# Reading the interface between a minibinder and a Macrococcus kinase

The target is a kinase from Macrococcus, or possibly one domain of it: MYFTLSHKTGKYIVEKIGDHPNGCLVQVINVINHPTQGDLHARKEVEGVFFHERKALSHLEKRIVDENLLKPYDGEVTDYVYSLKQALDKMTTKLNQEDTPFNQKSLSCLSQLKKDYETQYKTTF

The starting design is a minibinder of 71 residues: QSWVIRMIRAVLNFMAREDDFSVGDLKRQFQRQLEQAGAADPAMFAELDRATDRASLERTFRRLRDRLLAQ

This is the structural model for those sequences.
Amino acid sequence: MYFTLSHKTGKYIVEKIGDHPNGCLVQVINVINHPTQGDLHARKEVEGVFFHERKALSHLEKRIVDENLLKPYDGEVTDYVYSLKQALDKMTTKLNQEDTPFNQKSLSCLSQLKKDYETQYKTTF
Amino acid sequence: QSWVIRMIRAVLNFMAREDDFSVGDLKRQFQRQLEQAGAADPAMFAELDRATDRASLERTFRRLRDRLLAQ
């Protein structure tokens, strides 16, 4: 049984793998939306702030979540790394629609994250 | 306030609000941002490198902030 889950600006397909007293135990199967970059509490600021690189949840990463956060998903799933590449491409395309300092810094973060993902998943991004 | 003190405060605020981050990733990101701003400090980086968990990293950042404020 698959579900969609939003987690800090990112959106994922997850699989429920058990019950837990504090909610549902799920694991990450696909990335639908990659997390936005930067500090969510210092919105649109680039200079003089810590501009955080935000990774997508990892393949088969486990979390206990409130059942109310899970929306049933009956569509297809794909290879996790493939879904991550697609989510990165989608975000890159969106960021390139406008040339702002914030978007340029976000693209720089994604470039660095791609290097981290290459190491983690042993493939090119 | 100097730019470095402001960055340390921003990182401490991030650590207080986030429960889900890698200590190693945070250290690398902080060091890279200081390098990009021309504020690389090898002694500070060595001190940060010795902090390997959340509590010790937080204490190290607070110590660095206090030291800079005392100048």

The site centres on a target loop running from Gly48 to Lys55. Its Phe50 is surrounded by Met7, Ala10, Val11 and Phe14 from the binder's first helix, and Leu26, Gln29 and Gln33 from the second. Around this largely nonpolar core, charges pair up. The binder's connecting loop offers Glu18, Asp19 and Asp20 to target Lys8, Arg54 and Arg63, while binder Arg17 and Arg32 meet target Asp39 and Glu53, respectively.

Nothing here is measured: a prediction model supplies the structures, and its rating of the interface gives each effect. Every variant makes one swap in the reference, the best binder so far, which is initially the starting design.

## The rim around target Phe50

With arginine in place of Gln33, on the second helix, computed binding is essentially unchanged. Both residues rest against target Phe50 and hydrogen-bond to the backbone of target Phe51. Each has a flexible stem ending in a hydrogen-bond donor, which may make them interchangeable here.

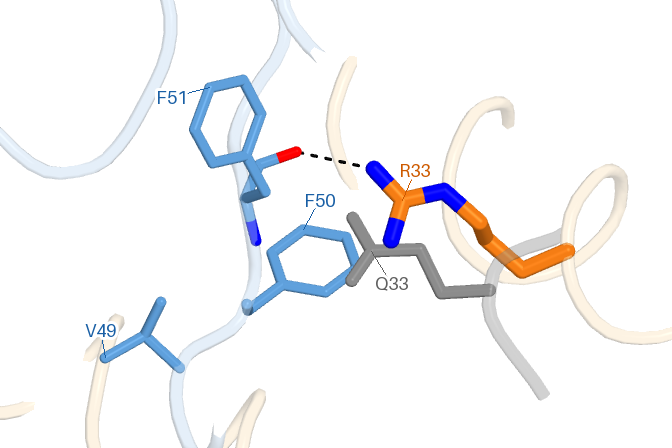
Arginine in place of Gln33 near target Val49, Phe50 and Phe51, with the old side chain gray, the new one orange and target residues blue. Only one of the repeated predictions is pictured each time, with dashes for its possible hydrogen bonds; the description keeps to bonds found in a majority of the models.

Leucine in place of Phe30 also leaves the modelled interaction about level. Either side chain only grazes target Phe50 from the second helix, so the ring seems to add little. Neighbouring binder Gln29 loses its contact with target Phe50 and its hydrogen bond to target His52, at no evident cost.

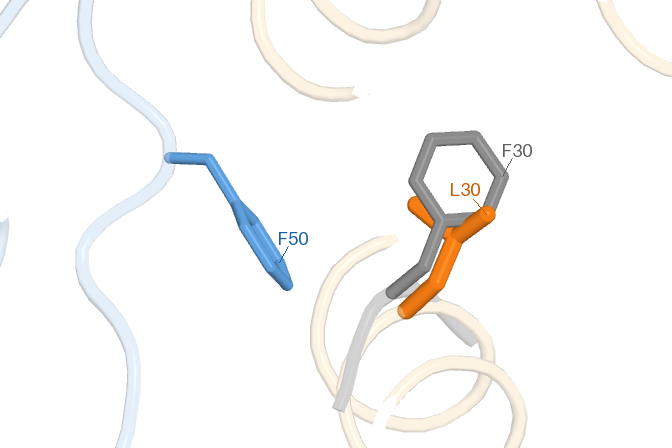
Leucine in place of Phe30, shown with target Phe50.

On the first helix, asparagine in place of Arg6 is neither favored nor disfavored by the calculation. The arginine merely brushes target Gly48, and the shorter asparagine has no lasting partner. As in both earlier variants, binder Met7 leaves target Val49, which suggests that this contact is dispensable.

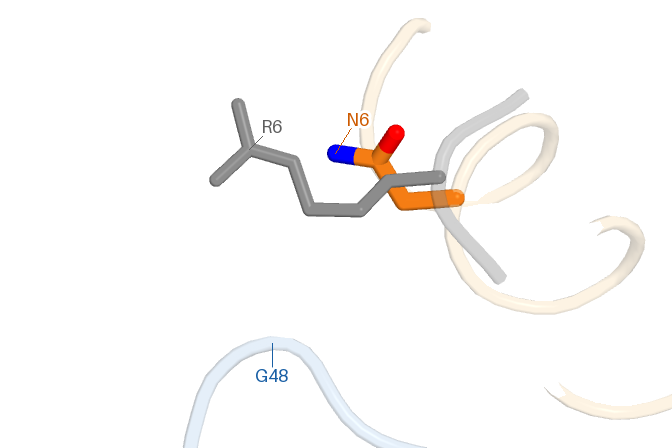
Asparagine in place of Arg6, shown with target Gly48.

Computed binding holds steady with lysine in place of Arg17, at the end of the first helix. Lysine still lies against target His41 but lacks the salt bridge to target Asp39. In this design, another long, positive side chain appears sufficient.

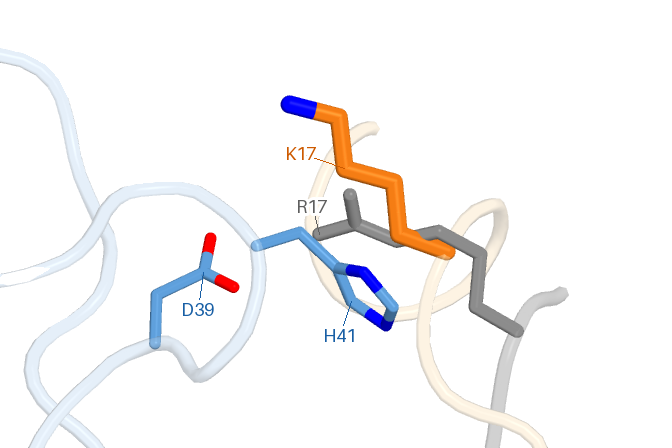
Lysine in place of Arg17, with target Asp39 and His41.

## Along the second helix

Methionine in place of Gln31 makes no appreciable difference to the modelled interaction. Neither residue keeps in touch with the target, so the added hydrophobic surface presumably has nothing to cover. The starting design remains the reference.

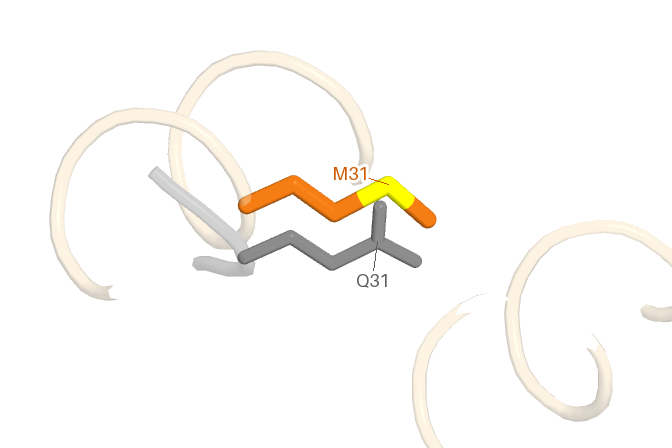
Methionine in place of Gln31, with no target residue near enough to draw.

With valine in place of Leu26, computed binding goes up sharply, and this variant becomes the reference. Valine, shorter and branched nearer the backbone, still touches target Phe50. Elsewhere, binder Asp25 gains a salt bridge to target Lys55, and binder Gln29 gains a hydrogen bond to the backbone of target Phe51.

The smaller side chain plausibly lets the second helix settle differently against the target loop. There are apparent costs: binder Met7 loses target Val49 and Phe50, binder Gln33 also leaves that ring, and binder Arg28 comes close to the like charge of target Lys55.

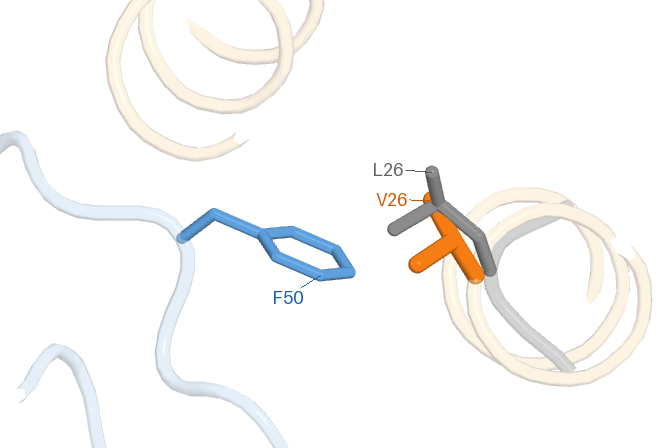
Valine in place of Leu26, beside target Phe50.

## The acidic loop and the helices on either side

Arginine in place of Glu18 makes the modelled interaction far weaker than that of the Val26 reference. This loop glutamate forms salt bridges with target Lys8 and Arg54, so reversing its charge probably turns attraction into repulsion. The model cannot place the variant reliably, which leaves its new contacts unknown.

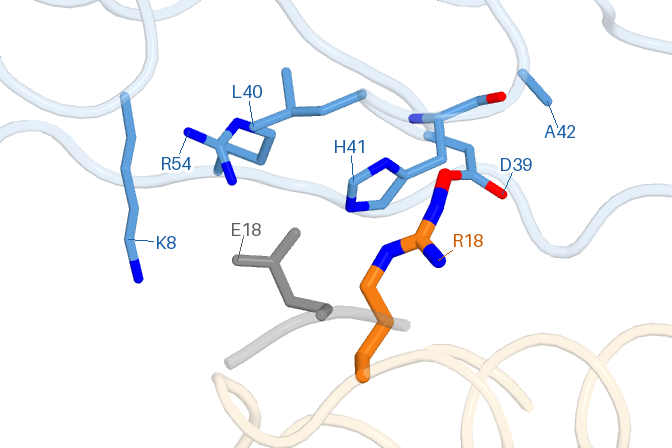
Arginine in place of Glu18, with target residues including Lys8, Asp39, His41 and Arg54.

Tyrosine in place of Phe14 is strongly disfavored by the calculation. In the reference, this first-helix ring nestles against target Asp39, Phe50 and His52, and tyrosine keeps only the latter two. Its extra hydroxyl may fit poorly and shift the binder. Some contacts form elsewhere, but the hydrogen bonds from binder Arg17 to the target His41 backbone and from binder Asp20 to target His7 disappear, as does the bridge from binder Asp25 to target Lys55.

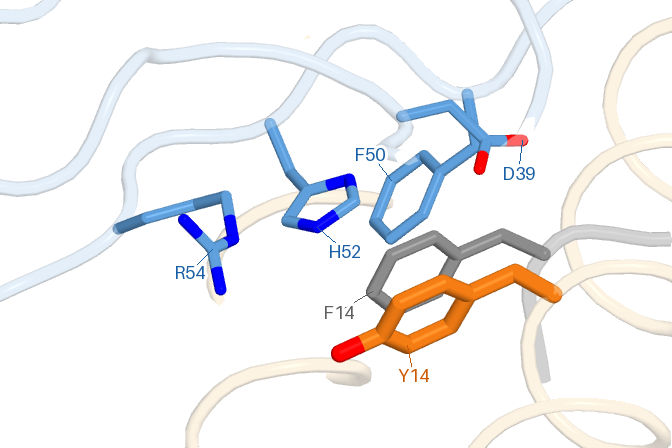
Tyrosine in place of Phe14, among target Asp39, Phe50, His52 and Arg54.

Putting glycine in place of Arg32 sends computed binding far down. From the second helix, arginine pairs with target Glu53 and leans on target Gln112, whereas glycine reaches neither and may also loosen the helix. Binder Arg28 picks up target Glu53 without making good the loss, and binder Glu18 and Asp19 lose their bridges to target Arg54 and Lys8, respectively.

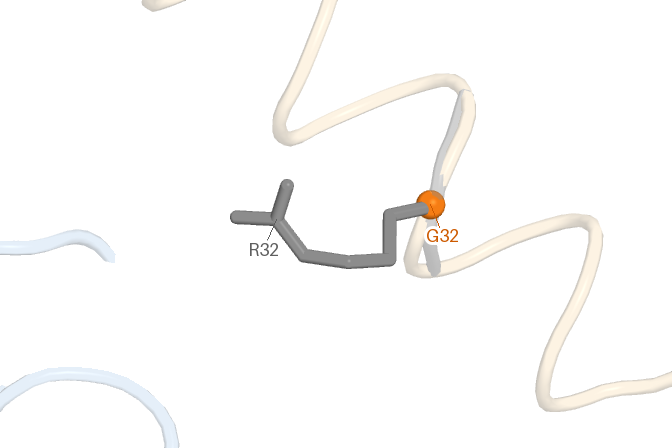
Glycine in place of Arg32, with the old binder laid onto the new pose and no target residue near enough to draw.

The modelled interaction also gets much weaker with glutamine in place of Asp19. The loop aspartate forms a salt bridge with target Lys8, while neutral glutamine finds no stable partner. Polar contacts made by binder Arg17, Asp20 and Asp25 go too, suggesting that this charge helps position the surrounding stretch.

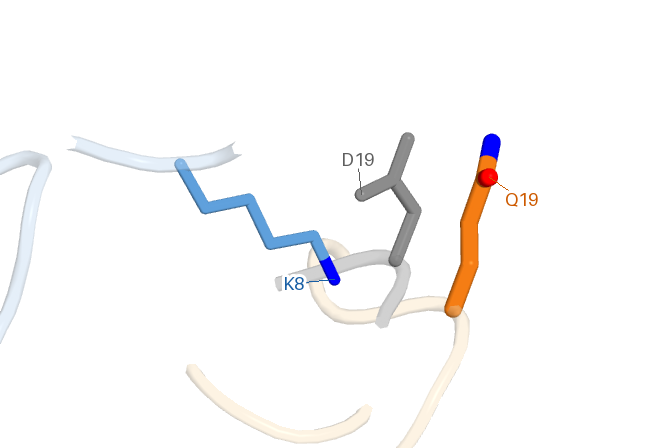
Glutamine in place of Asp19, shown with target Lys8.

With serine in place of Asp25, computed binding goes down steeply. The salt bridge from the second helix to target Lys55 gives way to a glancing touch on target His52. Binder Arg28 is no longer close to that lysine either, but any relief from repulsion seems too small to offset the lost pair.

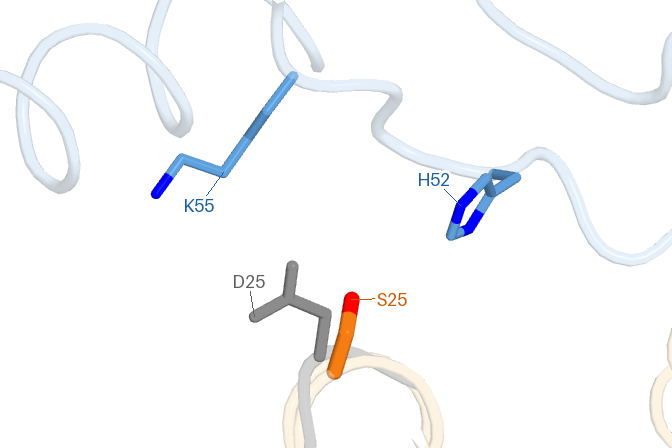
Serine in place of Asp25, with target His52 and Lys55.

## Opposite target His41

The calculation heavily disfavors phenylalanine in place of Arg17. In the reference, arginine lies along target His41 and donates a hydrogen bond to its backbone. Phenylalanine still touches the histidine, but its ring has no donor, and binder Asp25 also parts from target Lys55. Surface contact alone appears insufficient.

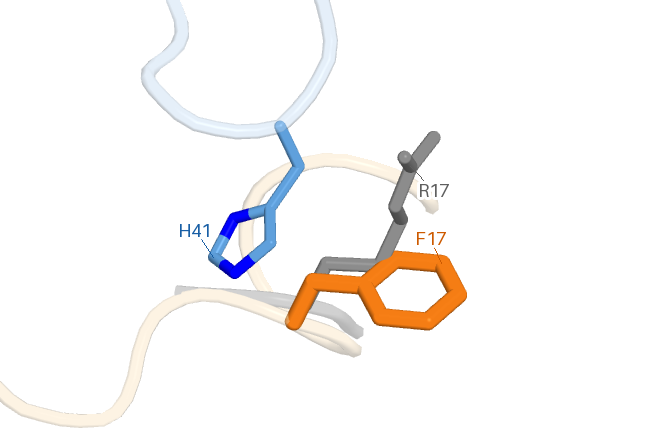
Phenylalanine in place of Arg17, beside target His41.

Tyrosine in place of Arg17 likewise makes the modelled interaction much weaker. The ring meets target His41, yet its hydroxyl does not restore the backbone hydrogen bond, and the binder's Asp25 bridge is again missing. Since lysine is tolerated in the starting design, flexibility and positive charge may be what matter, though that comparison involves a different reference.

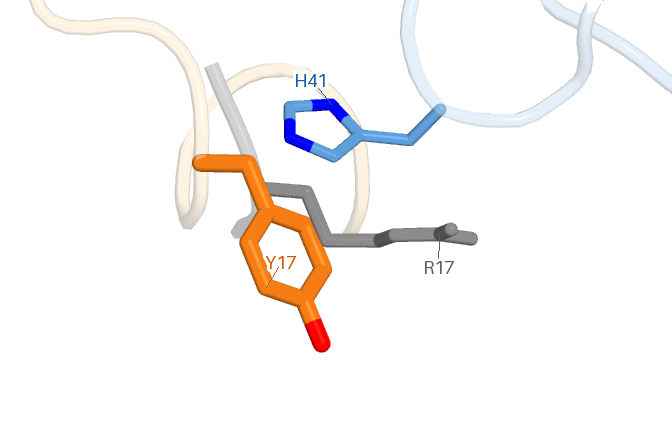
Tyrosine in place of Arg17, beside target His41.

## Facing the target loop from Gly48 to Glu53

Computed binding goes down a long way with glutamine in place of Ala10. Both residues contact target Val49 and Phe50 from the first helix, so the local contacts do not explain the result. The extra bulk may nudge the binder out of position, since binder Arg17, Asp20 and Gln29 all lose hydrogen bonds to the target.

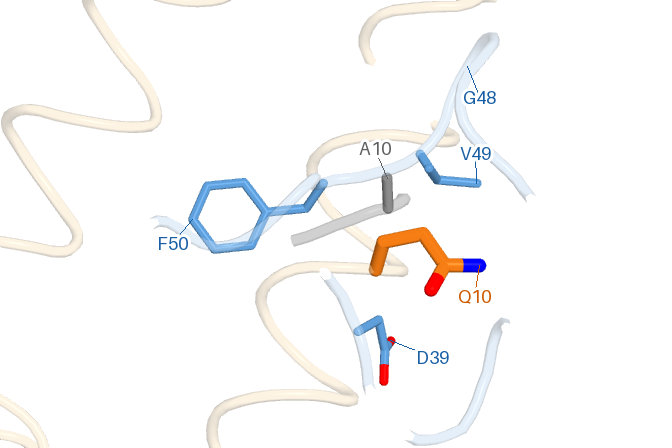
Glutamine in place of Ala10, with target Asp39, Gly48, Val49 and Phe50.

Leucine in place of Arg32 is disfavored by a wide margin in the calculation. Its predicted placement is too uncertain to read contacts from, but leucine cannot reproduce a salt bridge to target Glu53. Because leucine suits helices well, the lost charge and reach offer a better shared explanation for this and the glycine result than helix loosening does.

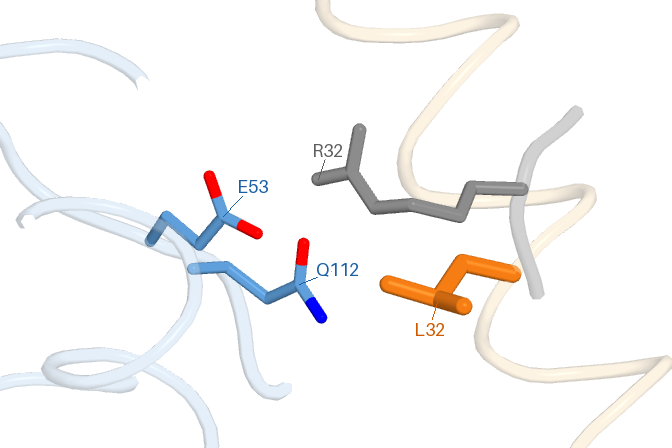
Leucine in place of Arg32, with target Glu53 and Gln112.

With glycine in place of Ala10, the modelled interaction gets far weaker. Alanine's methyl group fits against target Val49 and Phe50, while glycine scarcely reaches the latter. Binder Val26 also loses that ring, although binder Met7 and Gln33 regain it. Taken with the glutamine result, this suggests a space about the size of a methyl group.

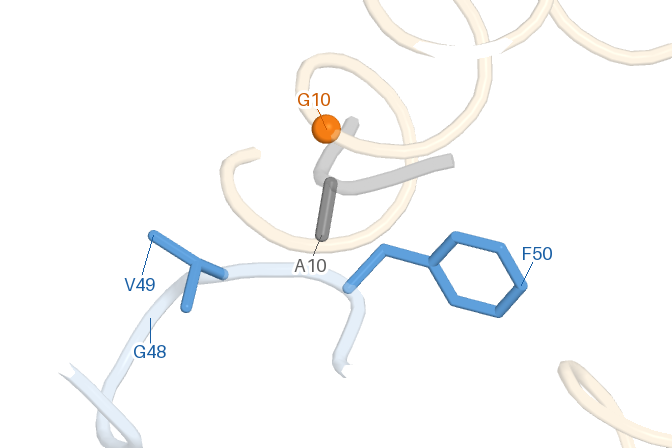
Glycine in place of Ala10, with target Gly48, Val49 and Phe50.

## The second helix away from the contact surface

Alanine in place of Lys27 is favored by the calculation, and this variant, which keeps Val26, becomes the reference. Neither residue has a persistent target contact, so the effect is presumably indirect. Binder Arg28 is no longer close to target Lys55, and this time the bridge from binder Asp25 survives. Less positive charge near that target lysine, or alanine's preference for helices, could account for the gain.

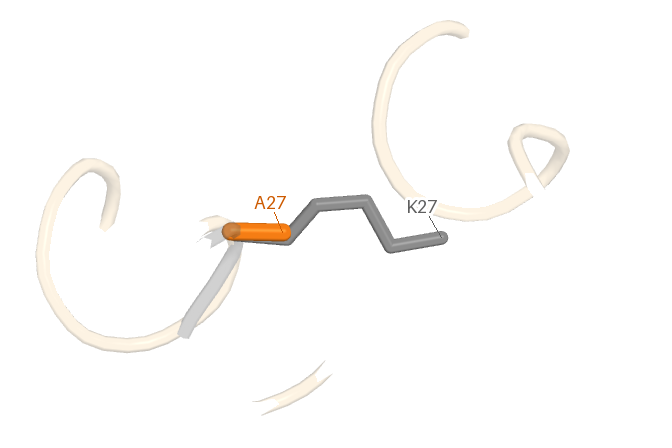
Alanine in place of Lys27, with no target residue near enough to draw.

Glutamate in place of Gln36 leaves computed binding about where it is, so the swap is not kept. Neither side chain engages the target steadily, and the new charge seems to have no partner.

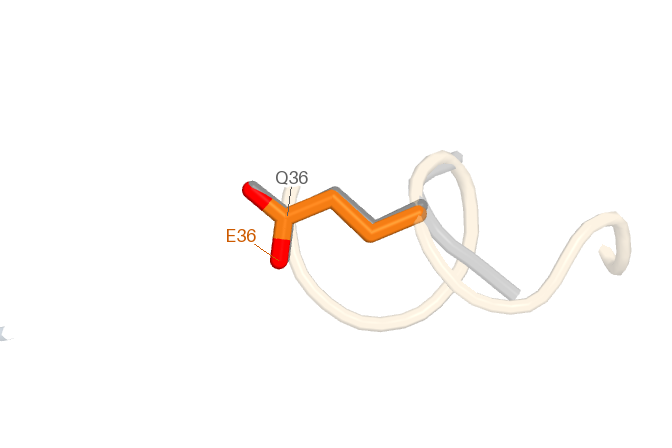
Glutamate in place of Gln36, with no target residue near enough to draw.

## The interface as a whole

The best design carries valine in place of Leu26 and alanine in place of Lys27. Its computed binding is far stronger than the starting design's, and its interface is predicted with confidence.

Its sequence is: QSWVIRMIRAVLNFMAREDDFSVGDVARQFQRQLEQAGAADPAMFAELDRATDRASLERTFRRLRDRLLAQ

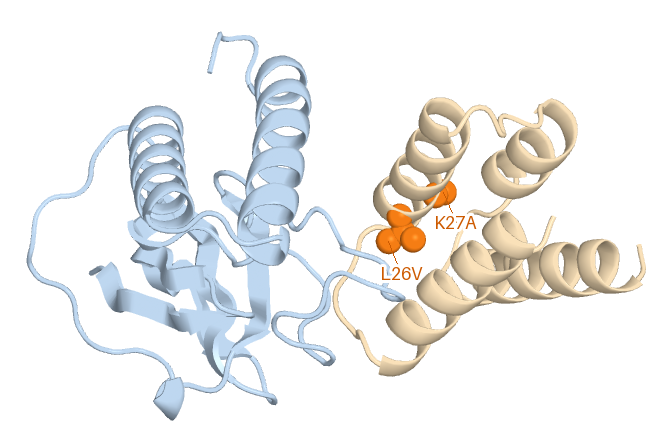
The final complex, with the target pale blue, the binder pale orange and the changed side chains, Val26 and Ala27, as orange spheres.

The predictions favor a closely fitted nonpolar cradle for target Phe50, built from binder Ala10, Val11, Phe14 and Val26. Size and shape appear decisive: alanine is preferred to glycine or glutamine at position 10, phenylalanine to tyrosine at 14, and valine to leucine at 26. Binder Gln29, although never swapped, adds hydrogen bonds to the target backbone at Phe51 and Glu53.

Around that core, the predictions favor acids at binder positions 18, 19 and 25, facing target Arg54, Lys8 and Lys55. Binder Asp20, also untested, meets target His7 and Arg63. Long, positive side chains suit position 17, against target His41, and position 32, against target Glu53. Away from the contact surface, alanine is preferred to lysine at 27, while positions 6, 30, 31, 33 and 36 each tolerate the one swap tried.

By these calculations, the things to avoid are neutralizing or reversing the paired acids, putting an aromatic ring at position 17, stripping the charge from position 32, and either crowding or hollowing out the cradle around target Phe50.